The target is a cytoplasmic protein from Brucella oryzae.

Target sequence: MRVETMILYSYSHCNEPLETRWVEDGIPDFFYTNEEAARQAILSLREEVGEAEWTPMRIERIEIEPMTDENVLILLNDGIAAILTAYEIVETVS

Starting nanobody, numbered sequentially along the chain: DVQLQESGGGLVQAGGSLRLSCAASGSFDDMNIVGWWRQAPGKEREFVARINFLGYIRLADSVKGRFTISIDSAENTLALQMNRLKPEDTAVYYCFATRDDDYWGQGTQVTVSS

Every structure and outcome here was computed, with no binding measured in an assay.

## Mutant 1: positions 54 and 58

If tested, Leu54Phe with Arg58Leu should come out far behind the running best, at this point the starting design. Both edits were in the binder's CDR2 loop. Leu54 had rested against the target's Trp22, Ala81 and Leu84, while Arg58 had formed salt bridges with the target's Glu65 and Glu70. The mutant could not be placed reliably on the target, and this pair alone could not show which edit was responsible.

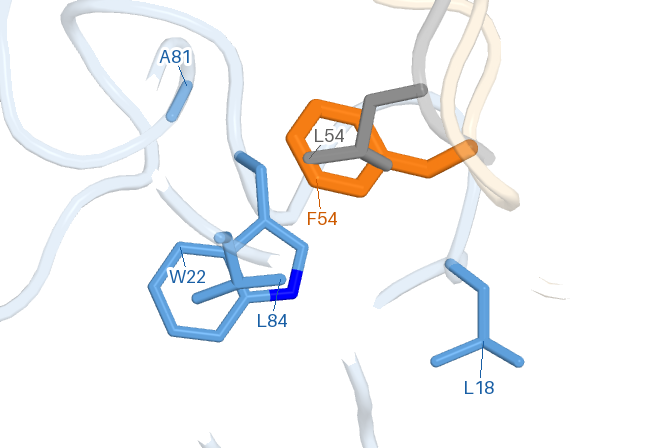
Leu54Phe beside the target's Trp22, Ala81 and Leu84, with the old side chain gray, the new one orange and target residues blue. The close-ups each come from a single predicted structure, whose polar contacts are dashed; the text counts only contacts that most of the models share.

## Mutant 2: position 96

The Phe96Tyr variant was predicted to bind about as well as the running best. Neither ring at this CDR3 position kept a stable contact with the target, so the added hydroxyl apparently had nothing to engage or disturb. Phe96 stayed.

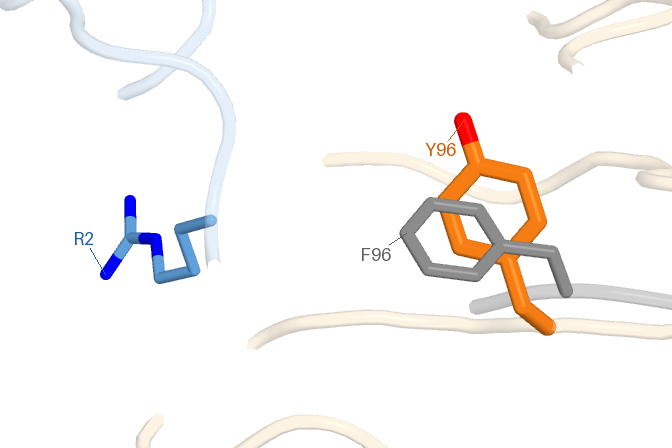
Phe96Tyr, shown with the target's Arg2.

## Mutant 3: position 58

Under Arg58Leu alone, the predicted affinity moved upward, and this mutant became the running best. Besides its salt bridges, arginine had hydrogen-bonded to the target's Asn71 and touched Ile74. Leucine merely leaned on Glu65, so the contacts did not explain the gain. Exposed salt bridges can repay little of the cost of shedding water and immobilizing a long side chain, which may have applied here. The result also implicated Leu54Phe in mutant 1.

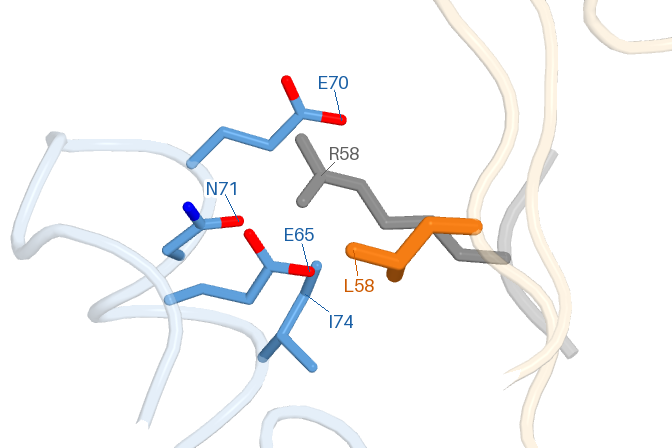
Arg58Leu with the target's Glu65, Glu70, Asn71 and Ile74.

## Mutant 4: positions 52 and 58

Upon Asn52Arg and Leu58Tyr, the complex was predicted to form far less readily. In CDR2, Asn52 had hydrogen-bonded to the backbone of the target's Ala81 and Leu84, and Leu58 had lain against Glu65. No dependable binding geometry remained. A long arginine could plausibly not fit where a short amide had reached the backbone, though the bulkier tyrosine may also have interfered.

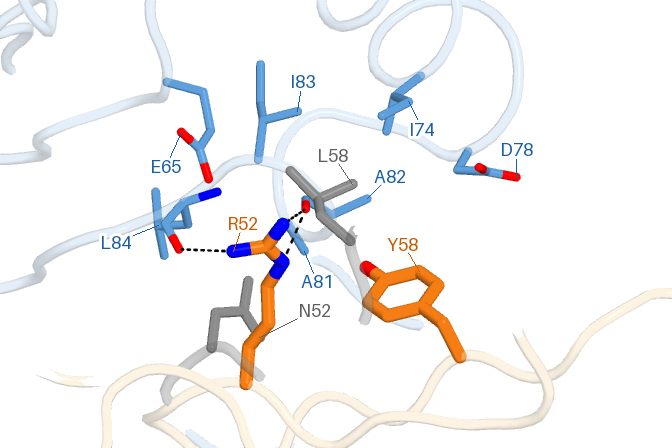
Asn52Arg and Leu58Tyr with target residues including Glu65, Ile74, Ala81 and Leu84.

## Mutant 5: positions 33 and 53

Following Ile33Val and Phe53Trp, predicted binding was enhanced, and both edits entered the running best. Valine in CDR1 touched the target's Thr85, as isoleucine had. Tryptophan in CDR2 covered the same stretch as phenylalanine: the target's Leu84 and the strand residues Thr85, Ala86 and Tyr87. With the partners unchanged, the gain may have come from a broader ring or a snugger fit at position 33, but the edits were not separated.

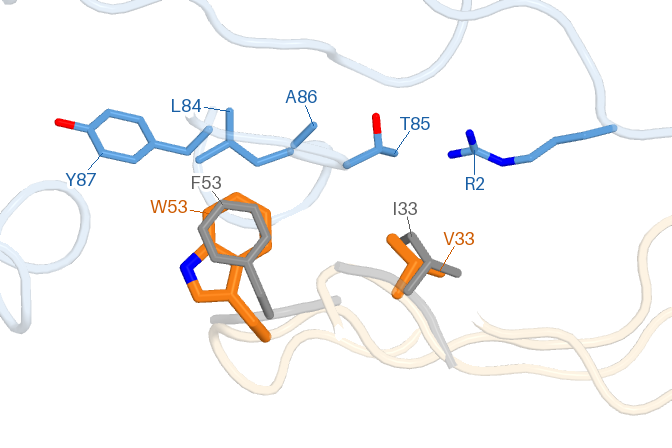
Ile33Val and Phe53Trp beside the target's Leu84, Thr85, Ala86 and Tyr87.

## Mutant 6: positions 54 and 102

If tested, Leu54Met with Asp102Ser should fall far behind the running best. Leu54 had nestled against the target's Trp22 and Ala81, whereas Asp102 in CDR3 had only grazed the target's Arg2. The mutant's placement was uncertain. Together with mutant 1, this suggested that the site suited leucine's branched shape, beyond its hydrophobicity, although losing the aspartate's charge could also have mattered.

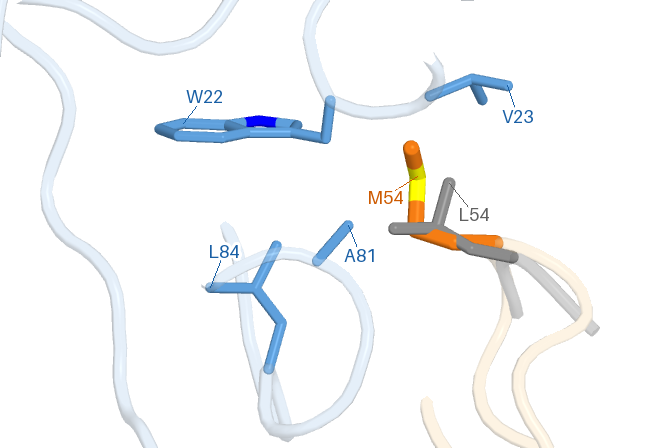
Leu54Met with the target's Trp22, Val23, Ala81 and Leu84.

## Mutant 7: positions 53 and 58

The variant carrying Trp53Phe and Leu58Arg was predicted to bind less avidly than the running best. Phenylalanine still covered the target's Leu84 through Tyr87, and arginine recovered its links to Glu65, Glu70, Asn71 and Ile74. A richer set of polar contacts again went with a poorer prediction. Since leucine had already outperformed arginine at position 58, the loss could not be pinned on the smaller ring.

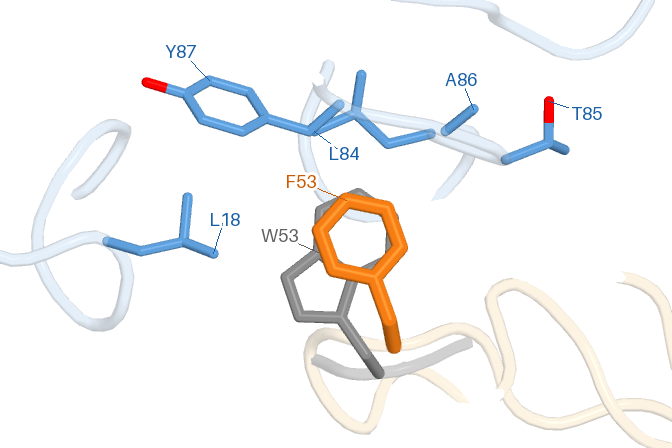
Trp53Phe against the target's Leu84, Thr85, Ala86 and Tyr87.

## Mutant 8: positions 96 and 98

Under Phe96Trp and Thr98Arg, the predicted affinity rose, and both edits were carried into the running best. Neither CDR3 position had previously held a lasting contact. Trp96 now met the target's Val3. Arg98 formed a salt bridge with the target's Glu63, hydrogen-bonded to Thr85 and the Val3 backbone, and lay against Arg2 despite their like charges.

Elsewhere on the binder, Asp102 settled against the target's Arg2, while Trp37 lost touch with Met1. The CDR3 loop seemed to have tied the target's N-terminal segment to the nearby strands.

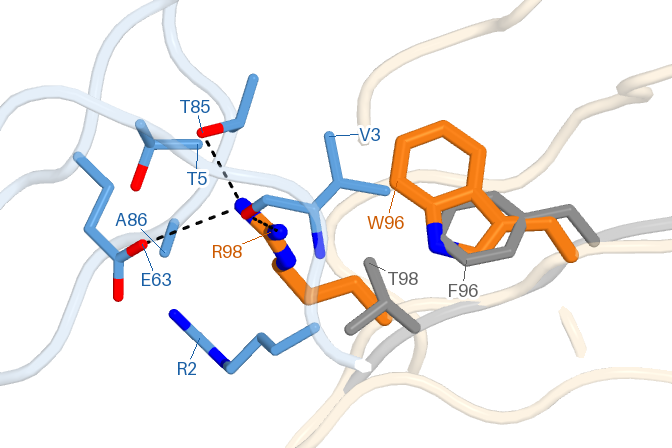
Phe96Trp and Thr98Arg with the target's Arg2, Val3, Glu63 and Thr85.

## Mutant 9: position 96

Upon Trp96Phe, the modelled complex formed about as readily. Phenylalanine also reached the target's Val3. The binder's Arg45 picked up a contact with the target's Met1, and Arg98 no longer lay against Arg2. Because this reversal left Thr98Arg in place at no evident cost, it pointed to the arginine as the main source of the previous gain. The running best kept Trp96.

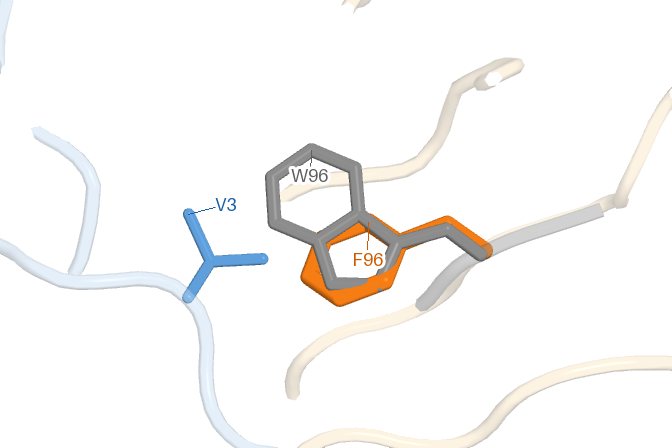
Trp96Phe beside the target's Val3.

## Mutant 10: positions 56 and 98

Following Tyr56Ala and Arg98Lys, predicted binding was greatly reduced. Tyr56 in CDR2 had covered the target's helical Ala81 and Ala82, and Arg98 had linked Val3, Glu63 and Thr85. No credible arrangement of the complex emerged. Alanine removed the ring, while lysine kept the charge but lacked arginine's flat group of hydrogen-bond donors. Either loss could have contributed.

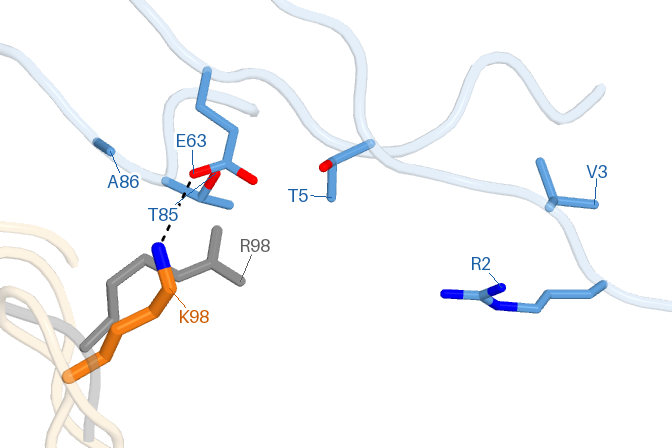
Arg98Lys with the target's Arg2, Val3, Glu63 and Thr85.

## Mutant 11: position 33

If tested, Val33Leu should come out behind the running best. Leucine still touched the target's Thr85, but the binder's Arg98 lost its bonds to Glu63 and Thr85, and Trp96 parted from Val3. A new contact between the binder's Arg45 and the target's Met1 did not compensate. Valine and isoleucine both branch next to the backbone, whereas leucine carries its bulk farther out and may have nudged CDR3 out of position.

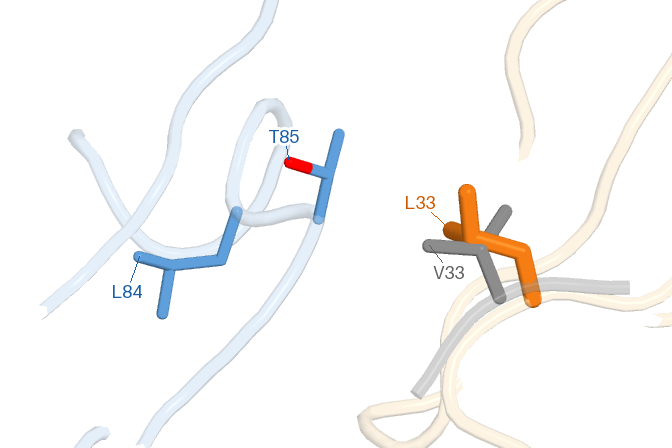
Val33Leu beside the target's Leu84 and Thr85.

## Mutant 12: positions 53 and 58

The variant with Trp53Pro and Leu58Arg was predicted to bind far less avidly than the running best. Proline reached the target's Leu84 and Thr85 but left Ala86 and Tyr87 behind. Arg58 regained its original partners, while the binder's Lys64 lost a salt bridge to Glu70 and Arg98 lost its hydrogen bond to Thr85. The drop exceeded that of mutant 7, hinting that the missing aromatic surface, or proline's rigid backbone, added to the cost of Arg58.

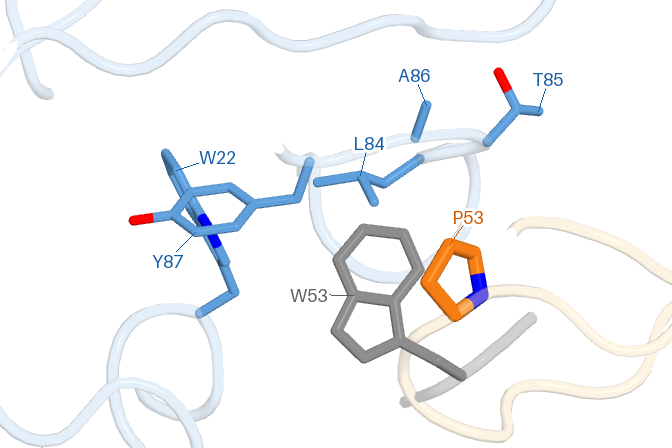
Trp53Pro with the target's Trp22 and Leu84 through Tyr87.

## Mutant 13: positions 52 and 101

Under Asn52Val and Asp101Glu, the predicted affinity fell steeply. Valine had no polar group to replace Asn52's hydrogen bonds to the backbone of the target's Ala81 and Leu84, and the mutant found no convincing position on the target. Asp101 in CDR3 had only brushed the target's Arg2, and glutamate preserved its charge. That made Asn52Val the likelier cause, though it was not tried alone.

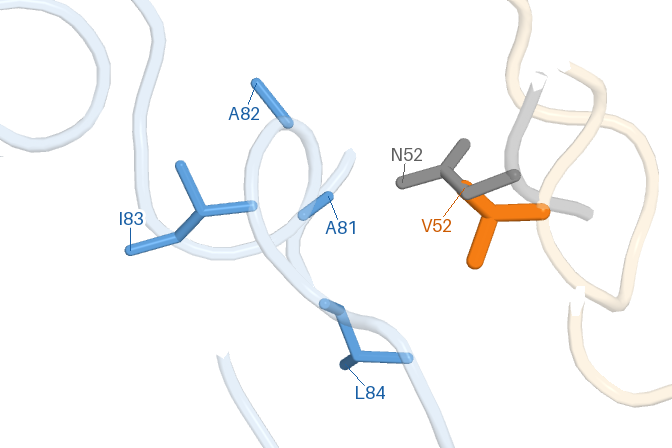
Asn52Val with the target's Ala81, Ala82, Ile83 and Leu84.

## Mutant 14: positions 50 and 56

Upon Arg50Asn and Tyr56Leu, the complex was expected to form much less readily. Arg50 in CDR2 had made a salt bridge with the target's Glu65 and a hydrogen bond to the backbone of Ala82, while Tyr56 had lain over Ala81 and Ala82. The modelled interface became unreliable. Asparagine lacked arginine's charge and reach, and leucine lacked the flat ring, so both edits probably loosened the hold on the same short helix.

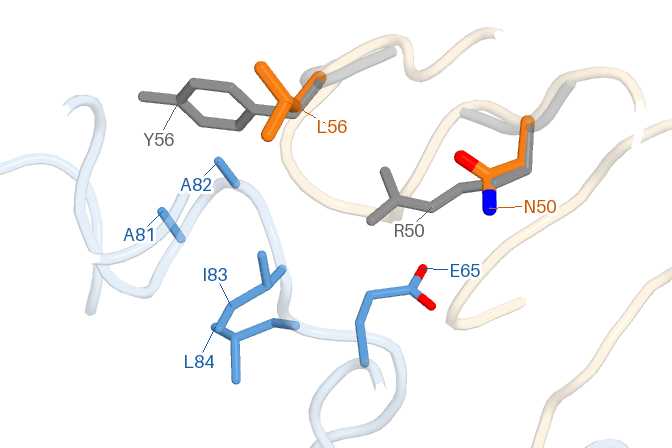
Arg50Asn and Tyr56Leu, laid onto the running best's pose, with the target's Glu65, Ala81 and Ala82.

## Mutant 15: positions 58 and 98

Following Leu58Phe and Arg98Ser, predicted binding was sharply reduced. Phenylalanine traded leucine's contact with the target's Glu65 for Glu70 and Ile74. Serine kept no steady hold on any of Arg98's partners. The binder's Asn32 and Arg50 gained packing against the target's Thr85 and Glu65, respectively, without making up the difference. Loss of the arginine network was the most plausible explanation, though a cost from Phe58 remained possible.

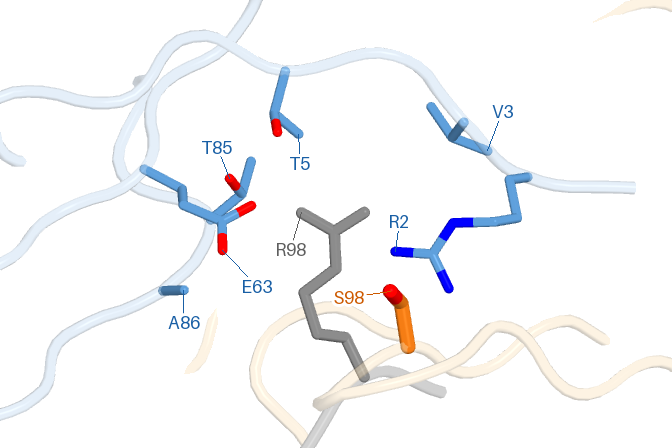
Arg98Ser with the target's Arg2, Val3, Glu63 and Thr85.

## Mutant 16: positions 53 and 98

If tested, Trp53Phe with Arg98Asp should trail the running best by a wide margin. Phenylalanine retained tryptophan's partners, but aspartate only skimmed the target's Arg2 and Thr85, and the binder's Asp102 stopped resting against Arg2. An acid might have seemed a natural match for Arg2. However, it was probably too short to bridge this site and carried the wrong charge for Glu63. The share due to Trp53Phe was unresolved.

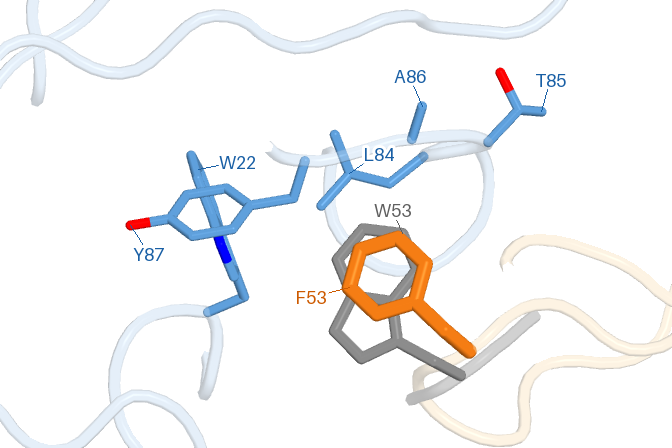
Trp53Phe with the target's Trp22 and Leu84 through Tyr87.

## Mutant 17: position 53

The Trp53Asn variant was predicted to bind far less avidly than the running best. Tryptophan had spanned the target's Leu84 through Tyr87, and with asparagine the binder no longer had a trustworthy placement. This edit came alone, so it showed directly how much the prediction depended on position 53. A small polar amide presumably could not replace an aromatic face along this strand.

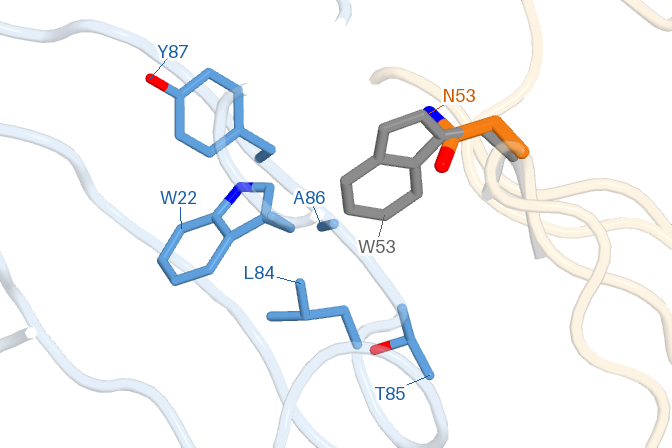
Trp53Asn, laid onto the running best's pose, with the target's Trp22 and Leu84 through Tyr87.

## The overall best design

Mutant 8 was the overall best, carrying Ile33Val, Phe53Trp, Arg58Leu, Phe96Trp and Thr98Arg. Its predicted binding was far better than the starting design's, and its interface was modelled with confidence.

Final sequence: DVQLQESGGGLVQAGGSLRLSCAASGSFDDMNVVGWWRQAPGKEREFVARINWLGYILLADSVKGRFTISIDSAENTLALQMNRLKPEDTAVYYCWARRDDDYWGQGTQVTVSS

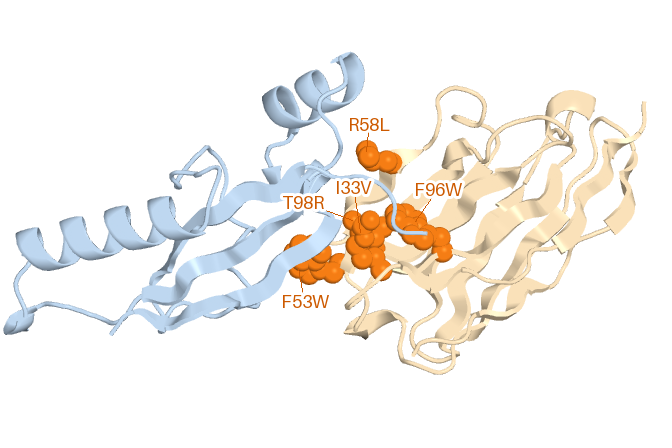
The whole final complex, with the target pale blue, the binder pale orange and side chains that differ from the start as orange spheres.

## What the target wants from a binder

The predictions favored a CDR2 fitted closely to the target's Ala81 through Tyr87. A large aromatic residue at binder position 53 covered the strand, and Leu54 met Trp22 and Ala81. Asn52 bonded to the target backbone, Tyr56 lay over the helix, and Arg50 reached Glu65 and Ala82. Positions 50, 52, 54 and 56 were changed only in paired edits, so their individual importance was less certain, but every such mutant fared far worse.

In CDR3, the predictions favored arginine at position 98, joining the target's Val3, Glu63 and Thr85, with either phenylalanine or tryptophan at 96. The binder's Asp102 and framework residues Trp37 and Trp104 completed the hold on the target's N-terminus. Position 33 suited a compact valine against Thr85, and position 58 did better with leucine than arginine, despite the nearby glutamates.

The predictions argued against leucine at 33, asparagine or proline at 53, and phenylalanine at 54. Lysine, serine and aspartate at 98 likewise appeared only in much poorer mutants, each alongside another edit. Salt bridges needed judging site by site: the predictions favored an arginine reaching Glu63 from position 98, but not one reaching Glu65 and Glu70 from position 58.